# Nanobody substitutions at the interface with a WbqC-like protein

Target, a WbqC-like family protein from Alteromonadales: MILSVMQPTYLPWLGYFALIQSADKFVFLDDVKLEKSDWHIRNRIKAKNQPLMLSCHVSTPNGRSAATIENTPFVKETVWKKKHLKSIYENYNKTDYFEELFPVLSSVFEKDKLNTVAEFNIALIKALMDYIGINTPTFISSKLSNVEGVKDSRLVSLCNILDCDVYLSPIGAKDYIEEFTPGGQLVKNNIDVYYQNFEHPEYLQRNGNFESHLSVIDCLFNIGPSKANELIKCSTKKAHHYADFY

Starting nanobody: QVQLQESGGGLVQPGGSLRLSCAASGLISSILDMGWFRQAPGKEREFVAMIDVQGDYTDYADSVKGRFTISRDNGKNTVYLQMDSLKPEDTAVYYCAAVLISDMEAFGRSRFTSWGQGTQVTVSS

This is the structural model for those sequences.
């Protein structure tokens, strides 16, 4: 059984969903530090001829050092949510899949009870997974019992709790996992380690030259859920075994 | 590949100002966020400021908020750090860093995968 773990981010890019689709079980790692410069509260969409950054507005009532993705609320004035929906409307209303995707997004944006970064991001990601047709079982790290450890030891704990003996990591986490020994604590605990090999595809994208690494909603608005599902599969290449880097 | 070159460091009195520059060269089209980190002797490297590719979103460490201003000139492929009201605790080597399009899979400090060589800032009487 293959486990993947990723922090819940705002309207993530295509490769995020490729990671979920490649796993047997997926964990939203929400009980880790929130960084305001990270993708937790921002991502890009296509505007007329260039990307536009959308940034959520959060508060840190107990200070930035205590802020986690799970415990960070949005500012009480949610005008930014309406502004984000307006930007999405203005830049995607002429795309082929606007009429079916926009209500999915607006429904989540308009829910009053999604008041933290974790709640909002997870709701958006799960709605988008459902729209794409990705059915990987998902879990939330802050709601699992008996999770122990920090850094890669925490990943070991999650694998054991969820009965997974293979860990599939995003490539960007490699330096983190491999910091002290090949395969880190995962391999030391008999959990095999692979790294995602996702090659960002080009797809028909309106408004000028192709821009990669935008929010997945750019792909979905332009080519729809079925073609996006196939594109994710075709763009996911054979994963790298951790030992291949030595 | 992306190369980052810092300049503008030096010795300054408390309360003084400096402006750091970071010139980017190489594969410029791959650069998203740019930022500044600093490392004082015997301490870990810490975040100072960042600015997104369009210059519309900025973030600052609490210790510098209101005193430092990050800005970006994409026509010159340069990011600036204006440092005002400098204090002795601002003494550090300041590093320019960049987030690349292909490196969007990491979080925190690990997102910044391209680094300059650093420039020394010393705030002393």
């Amino acid at each position: 059984m293959i486990l993947s773990v990723m922090q819940p981010t705002y309207l993530p890019w295509l490769g995020y969903f490729a990671l979920i689709q490649s796993a047997d079980k997926f964990v939203f790692l929400d009980d880790v530090k929130l960084e305001k410069s990270d993708w937790h509260i921002r991502n890009r969409i296509k505007a007329k001829n260039q990307p536009l950054m959308l940034s959520c507005h959060v508060s840190t009532p107990n200070g930035r050092s205590a802020a986690t993705i799970e415990n960070t609320p949005f500012v009480k004035e949610t005008v930014w949510k309406k502004k984000h929906l307006k930007s999405i409307y203005e830049n995607y209303n002429k795309t082929d899949y606007f009429e079916e995707l926009f209500p999915v997004l607006s429904s989540v944006f308009e829910k009053d009870k999604l008041n933290t970064v974790a709640e909002f991001n997870i709701a958006l990601i799960k709605a988008l997974m459902d729209y794409i047709g990705i059915n990987t079982p998902t879990f939330i790290s802050s709601k699992l019992s008996n999770v122990e450890g920090v850094k890669d030891s925490r990943l070991v704990s999650l694998c054991n709790i969820l009965d997974c003996d293979v860990y599939l990591s995003p490539i960007g986490a490699k330096d983190y996992i491999e910091e002290f020994t090949p395969g880190g604590q995962l391999v030391k605990n008999n959990i095999d380690v692979y790294y995602q090999n996702f090659e960002h595809p080009e797809y028909l994208q309106r408004n000028g030259n192709f821009e990669s690494h935008l929010s997945v909603i750019d792909c979905l608005f332009n080519i729809g859920p079925s073609k996006a599902n196939e594109l994710i599969k075709c763009s996911t290449k054979k994963a790298h075994h951790y030992a291949d880097f030595y | 590949q992306v190369q980052l070159q810092e300049s503008g460091g030096g010795l300054v009195q408390p309360g003084g100002s400096l402006r750091l520059s970071c010139a980017a060269s190489g594969l410029i089209s791959s650069i998203l966020d740019m930022g500044w980190f600093r490392q004082a002797p015997g301490k870990e490297r810490e975040f100072v400021a960042m600015i997104d590719v369009q210059g519309d979103y900025t973030d600052y460490a609490d210790s510098v908020k209101g005193r430092f201003t990050i800005s970006r000139d994409n026509g010159k492929n340069t990011v600036y750090l204006q440092m005002d009201s400098l204090k002795p605790e601002d003494t550090a080597v300041y590093y320019c860093a960049a987030v690349l399009i292909s490196d969007m899979e990491a979080f925190g400090r690990s997102r910044f995968t391209s680094w300059g060589q650093g420039t020394q800032v010393t705030v002393s009487s």

The site included the target's K36–H40 loop, neighbouring strands carrying R42 and M53, a helix carrying R64, and a surface formed by W13, P170–G172 and H213. The binder's CDR2 lay against the loop and strands, while CDR3 reached from the loop toward G172 and H213. Numbering is sequential along each chain and follows no antibody scheme. All structures and outcomes here were predicted by computation, and none was measured.

## CDR2 beside the target's loop and strands

The first candidate changed D to S at position 56, where the binder's aspartate had no stable contact. Predicted binding moved sharply upward, and S56 was carried forward. The serine only grazed the target's M53, but binder D52 now packed against M53, and binder F47 against target S37. Removing an unpaired charge near D52 may have helped CDR2 settle.

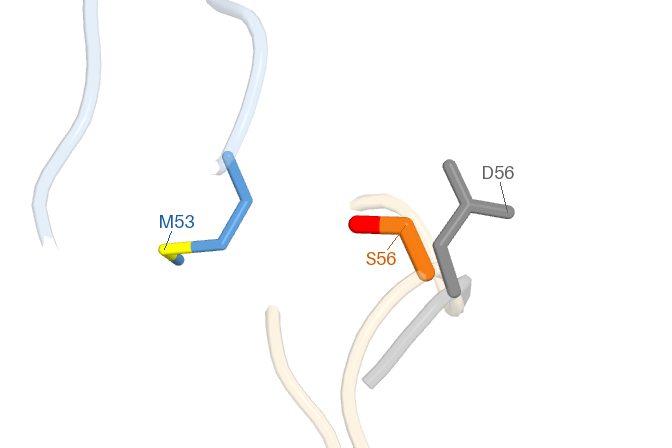
D to S at position 56 beside target M53, with the old side chain gray, the new one orange and target residues blue. These views use one predicted model apiece and draw its polar contacts as dashes; the text counts only contacts that most of the models share.

Y to W at position 57 replaced a tyrosine that hydrogen-bonded to the backbone of target K36 and packed against K36, R42 and S55. If tested, this candidate would be expected to fall far behind the best design so far. Tryptophan touched K36 and S37 but lost the hydrogen bond and the other contacts. The larger ring, lacking a hydroxyl, probably could not both bridge these residues and reach the backbone.

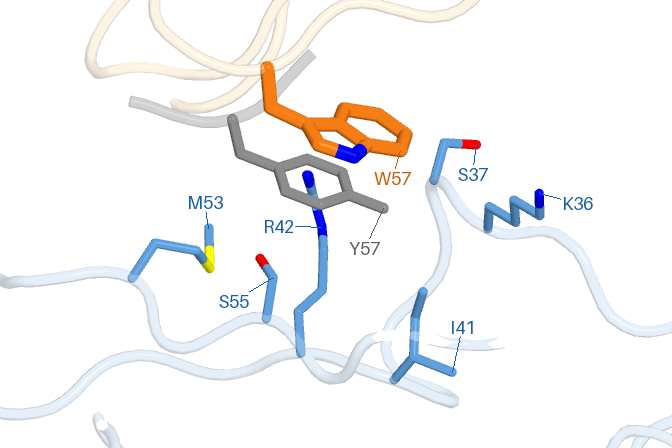
Y to W at position 57, with target K36, S37, R42 and S55.

M to L at position 50 altered a side chain resting on target S37. Modelled affinity went down steeply. Leucine still touched S37, but binder F47 and D59 lost their contacts with it, and D52 left target M53. A branched side chain may fit this spot less well than flexible methionine.

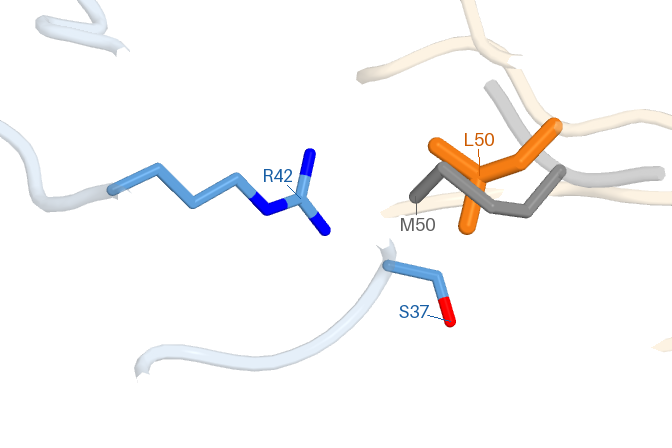
M to L at position 50, near target S37 and R42.

## CDR3 and the adjoining CDR1

F to L at position 107 removed a ring that packed against target M6 and, in the starting model, also Q7, T9, D38 and H40. The result was a much looser predicted binder. Leucine contacted Q7 and Y176, while binder F47 and D59 lost their hold on the K36–S37 segment. The pocket appeared to need the larger, flat ring.

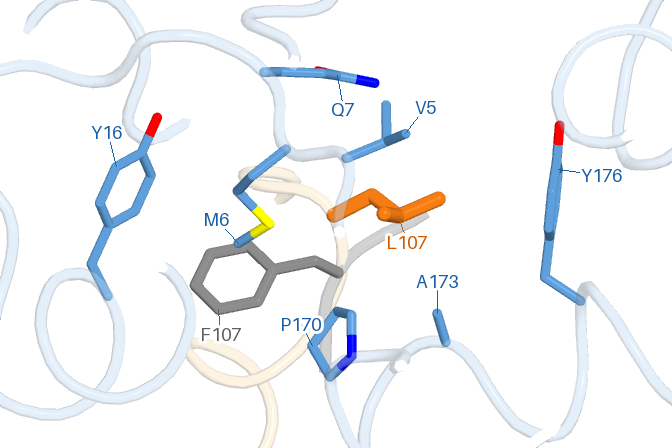
F to L at position 107, with target M6, Q7 and Y176.

L to R at position 32 changed a CDR1 residue in light contact with target W39 and R44. The direction of predicted binding was downward. The new arginine lay close to R44, so repulsion between positive charges was the likely cause.

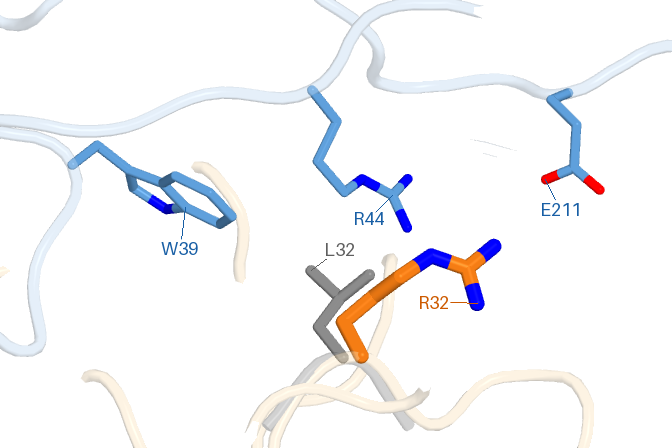
L to R at position 32, near target W39 and R44.

E to D at position 105 shortened a side chain that packed against target W13. This candidate was predicted to come out ahead of the best design so far, and D105 was kept. Aspartate packed against P170 and hydrogen-bonded to the backbone of I171 and G172. Glutamate had made these contacts in the starting model, so the shorter side chain may simply have held its carboxylate there more steadily.

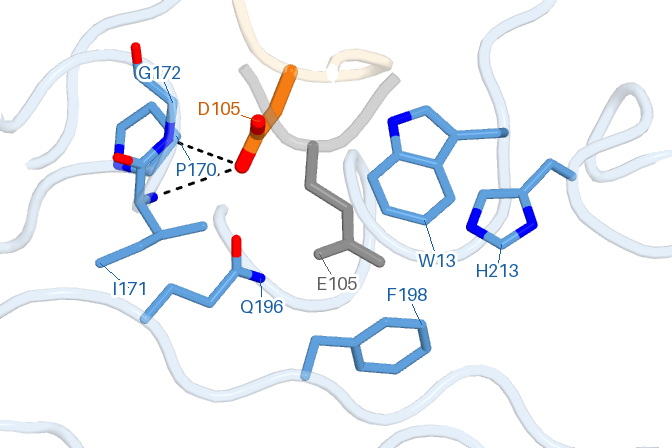
E to D at position 105, with target W13, P170, I171 and G172.

D to Y at position 105 replaced that aspartate, anchored at P170–G172, with an aromatic residue. Computed affinity dropped markedly. Tyrosine packed against target W13, but both backbone hydrogen bonds disappeared and binder A106 left G172. With the glutamate result, this suggested that a compact hydrogen-bond acceptor mattered more here than contact with W13.

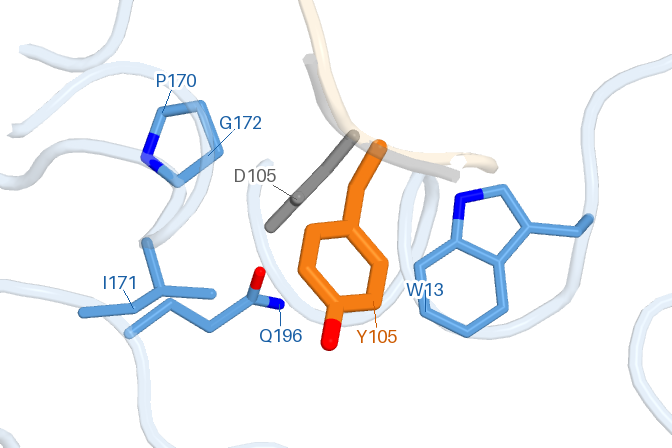
D to Y at position 105, near target W13, I171 and G172.

R to M at position 111 removed an arginine that formed a salt bridge with target D38 and a hydrogen bond to the S37 backbone, while lying near the like-charged R42. The modelled binder was far looser. Methionine packed against D38 and W39 but made neither polar interaction. Those bonds apparently outweighed any repulsion from R42.

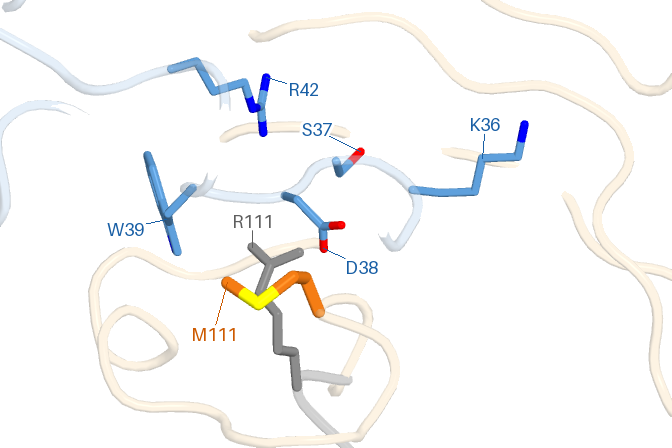
R to M at position 111, with target S37, D38, W39 and R42.

## CDR2 between R64 and M53

D to S at position 59 changed a residue that packed against target K36, hydrogen-bonded to the S37 backbone and formed a salt bridge with R64. Predicted binding moved steeply downward. Serine made no lasting contact, the pose shifted, and binder Y57 and Y60 lost their hydrogen bonds to K36 and R64. The aspartate had probably helped fix the orientation of CDR2.

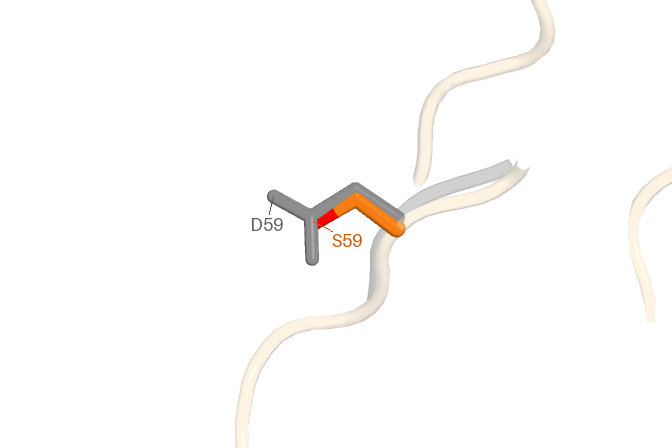
D to S at position 59, with the old binder laid onto the new pose and no target residue close enough to draw.

D to N at position 59 kept the shape of the side chain linking K36, S37 and R64 but removed its charge. This candidate would be expected to trail the best design so far by a wide margin. Asparagine hydrogen-bonded to target D38 and the K36 backbone, but the salt bridge was gone, as was binder Y60's bond to R64. Both neutral replacements thus pointed to a need for negative charge.

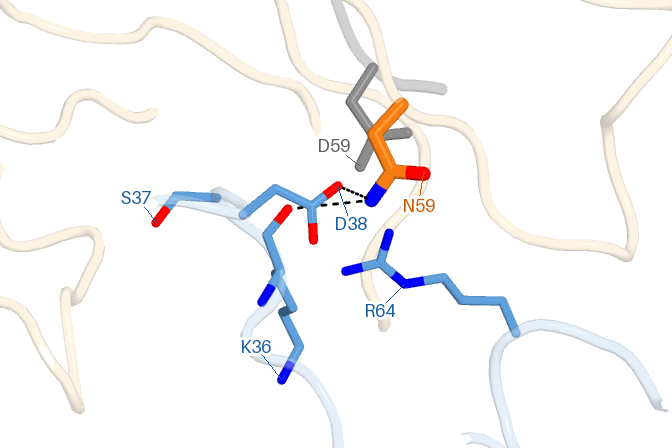
D to N at position 59, with target K36, S37, D38 and R64.

D to T at position 52 replaced an aspartate lying against target M53. Modelled affinity fell sharply. Threonine found no stable contact, the pose moved, and binder Y57 lost its K36 hydrogen bond and its packing against R42 and S55. D52 may have supported the loop conformation that positioned Y57.

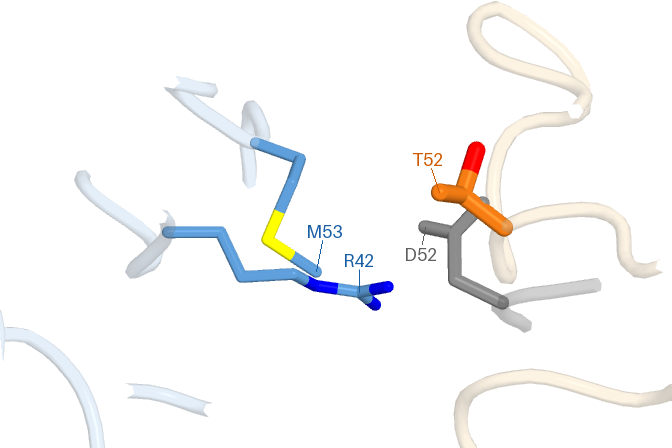
D to T at position 52, near target R42 and M53.

Y to W at position 57 was then evaluated with D105 present, the tyrosine still contacting target K36, R42 and S55. It gave a much looser predicted binder. As before, tryptophan touched only K36 and S37 and made no hydrogen bond, supporting a specific fit for tyrosine.

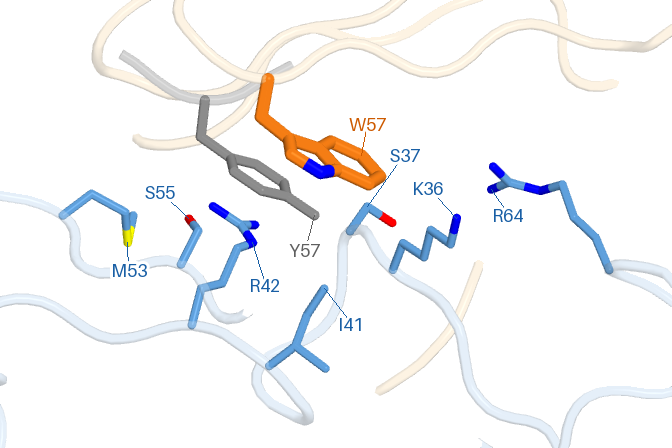
Y to W at position 57 in the D105 background, with target K36, S37, R42 and S55.

## Contacts around H213, P51 and G172

I to K at position 101 changed a CDR3 residue that packed against target H213. Predicted binding moved upward, and K101 was retained. Lysine kept that packing and added a salt bridge with E211 and a hydrogen bond to S212. Its long aliphatic stem probably stood in for isoleucine while the amino group reached new polar partners.

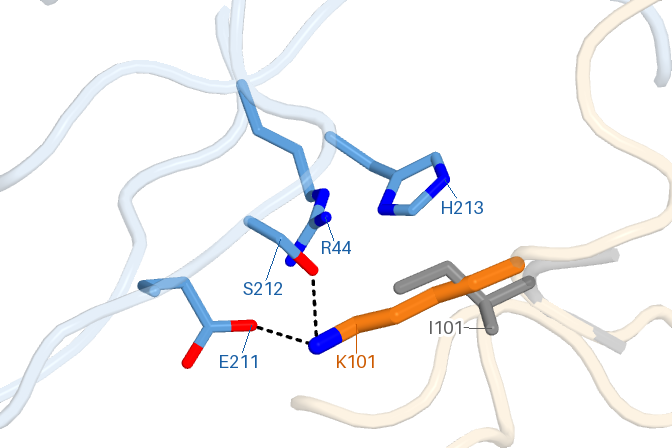
I to K at position 101, with target E211, S212 and H213.

Q to D at position 54 replaced a glutamine resting on target P51. The candidate was predicted to finish well behind the best design so far. Aspartate only brushed M53, while binder D59 lost its K36 and S37 contacts and K101 its bond to S212. The side chain may have been too short to reach P51, and its charge unfavorable near binder D52.

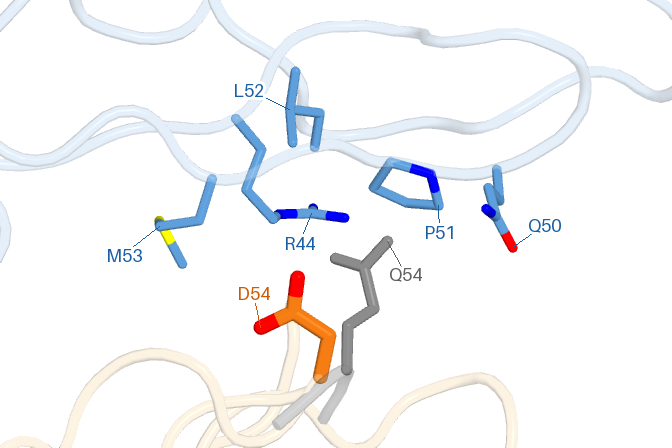
Q to D at position 54, near target P51 and M53.

A to D at position 106 enlarged a residue packed against target G172. Computed affinity went down. The new aspartate still touched G172, but binder D105 lost its contacts with P170–G172 and moved against W13. The adjacent carboxylates may have repelled each other, displacing D105.

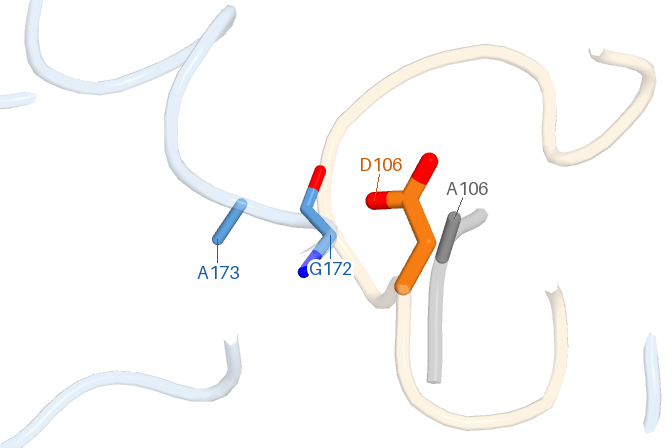
A to D at position 106, beside target G172 and A173.

## The final complex

The best design overall carried D to S at position 56, E to D at position 105 and I to K at position 101. It was predicted to bind far better than the starting nanobody, with a confidently modelled interface.

Final sequence: QVQLQESGGGLVQPGGSLRLSCAASGLISSILDMGWFRQAPGKEREFVAMIDVQGSYTDYADSVKGRFTISRDNGKNTVYLQMDSLKPEDTAVYYCAAVLKSDMDAFGRSRFTSWGQGTQVTVSS

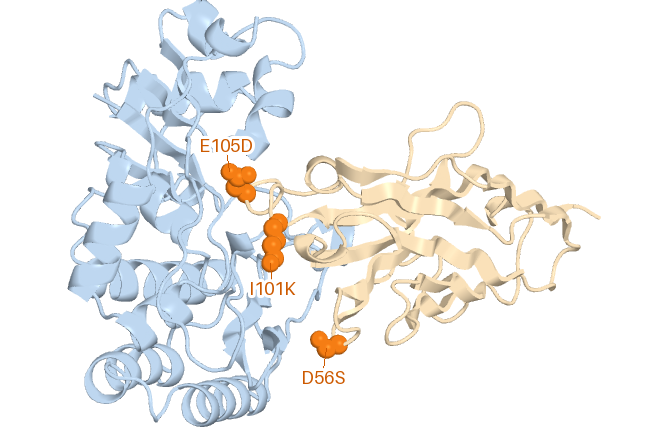
The final complex, with the target pale blue, the binder pale orange and side chains that differ from the start as orange spheres.

## What the target favored

In CDR2, the predictions favored tyrosine at position 57 against target K36, R42 and S55, and aspartate at 59 to link S37 and R64. Flexible methionine at 50, aspartate at 52, neutral serine at 56 and glutamine at 54 appeared to support this arrangement.

In CDR3, they favored lysine at 101 for target E211–H213, a short carboxylate at 105 for the I171–G172 backbone, phenylalanine at 107 for the pocket by M6, and arginine at 111 for S37 and D38. Binder D33, paired with target R42, and M104, packed against W13, W39 and H213, also contributed contacts but were never varied.

The predictions argued against positive charge at position 32, aspartate at 54, 56 or 106, bulkier side chains at 57 or 105, leucine at 50 or 107, and neutral replacements at 52, 59 or 111.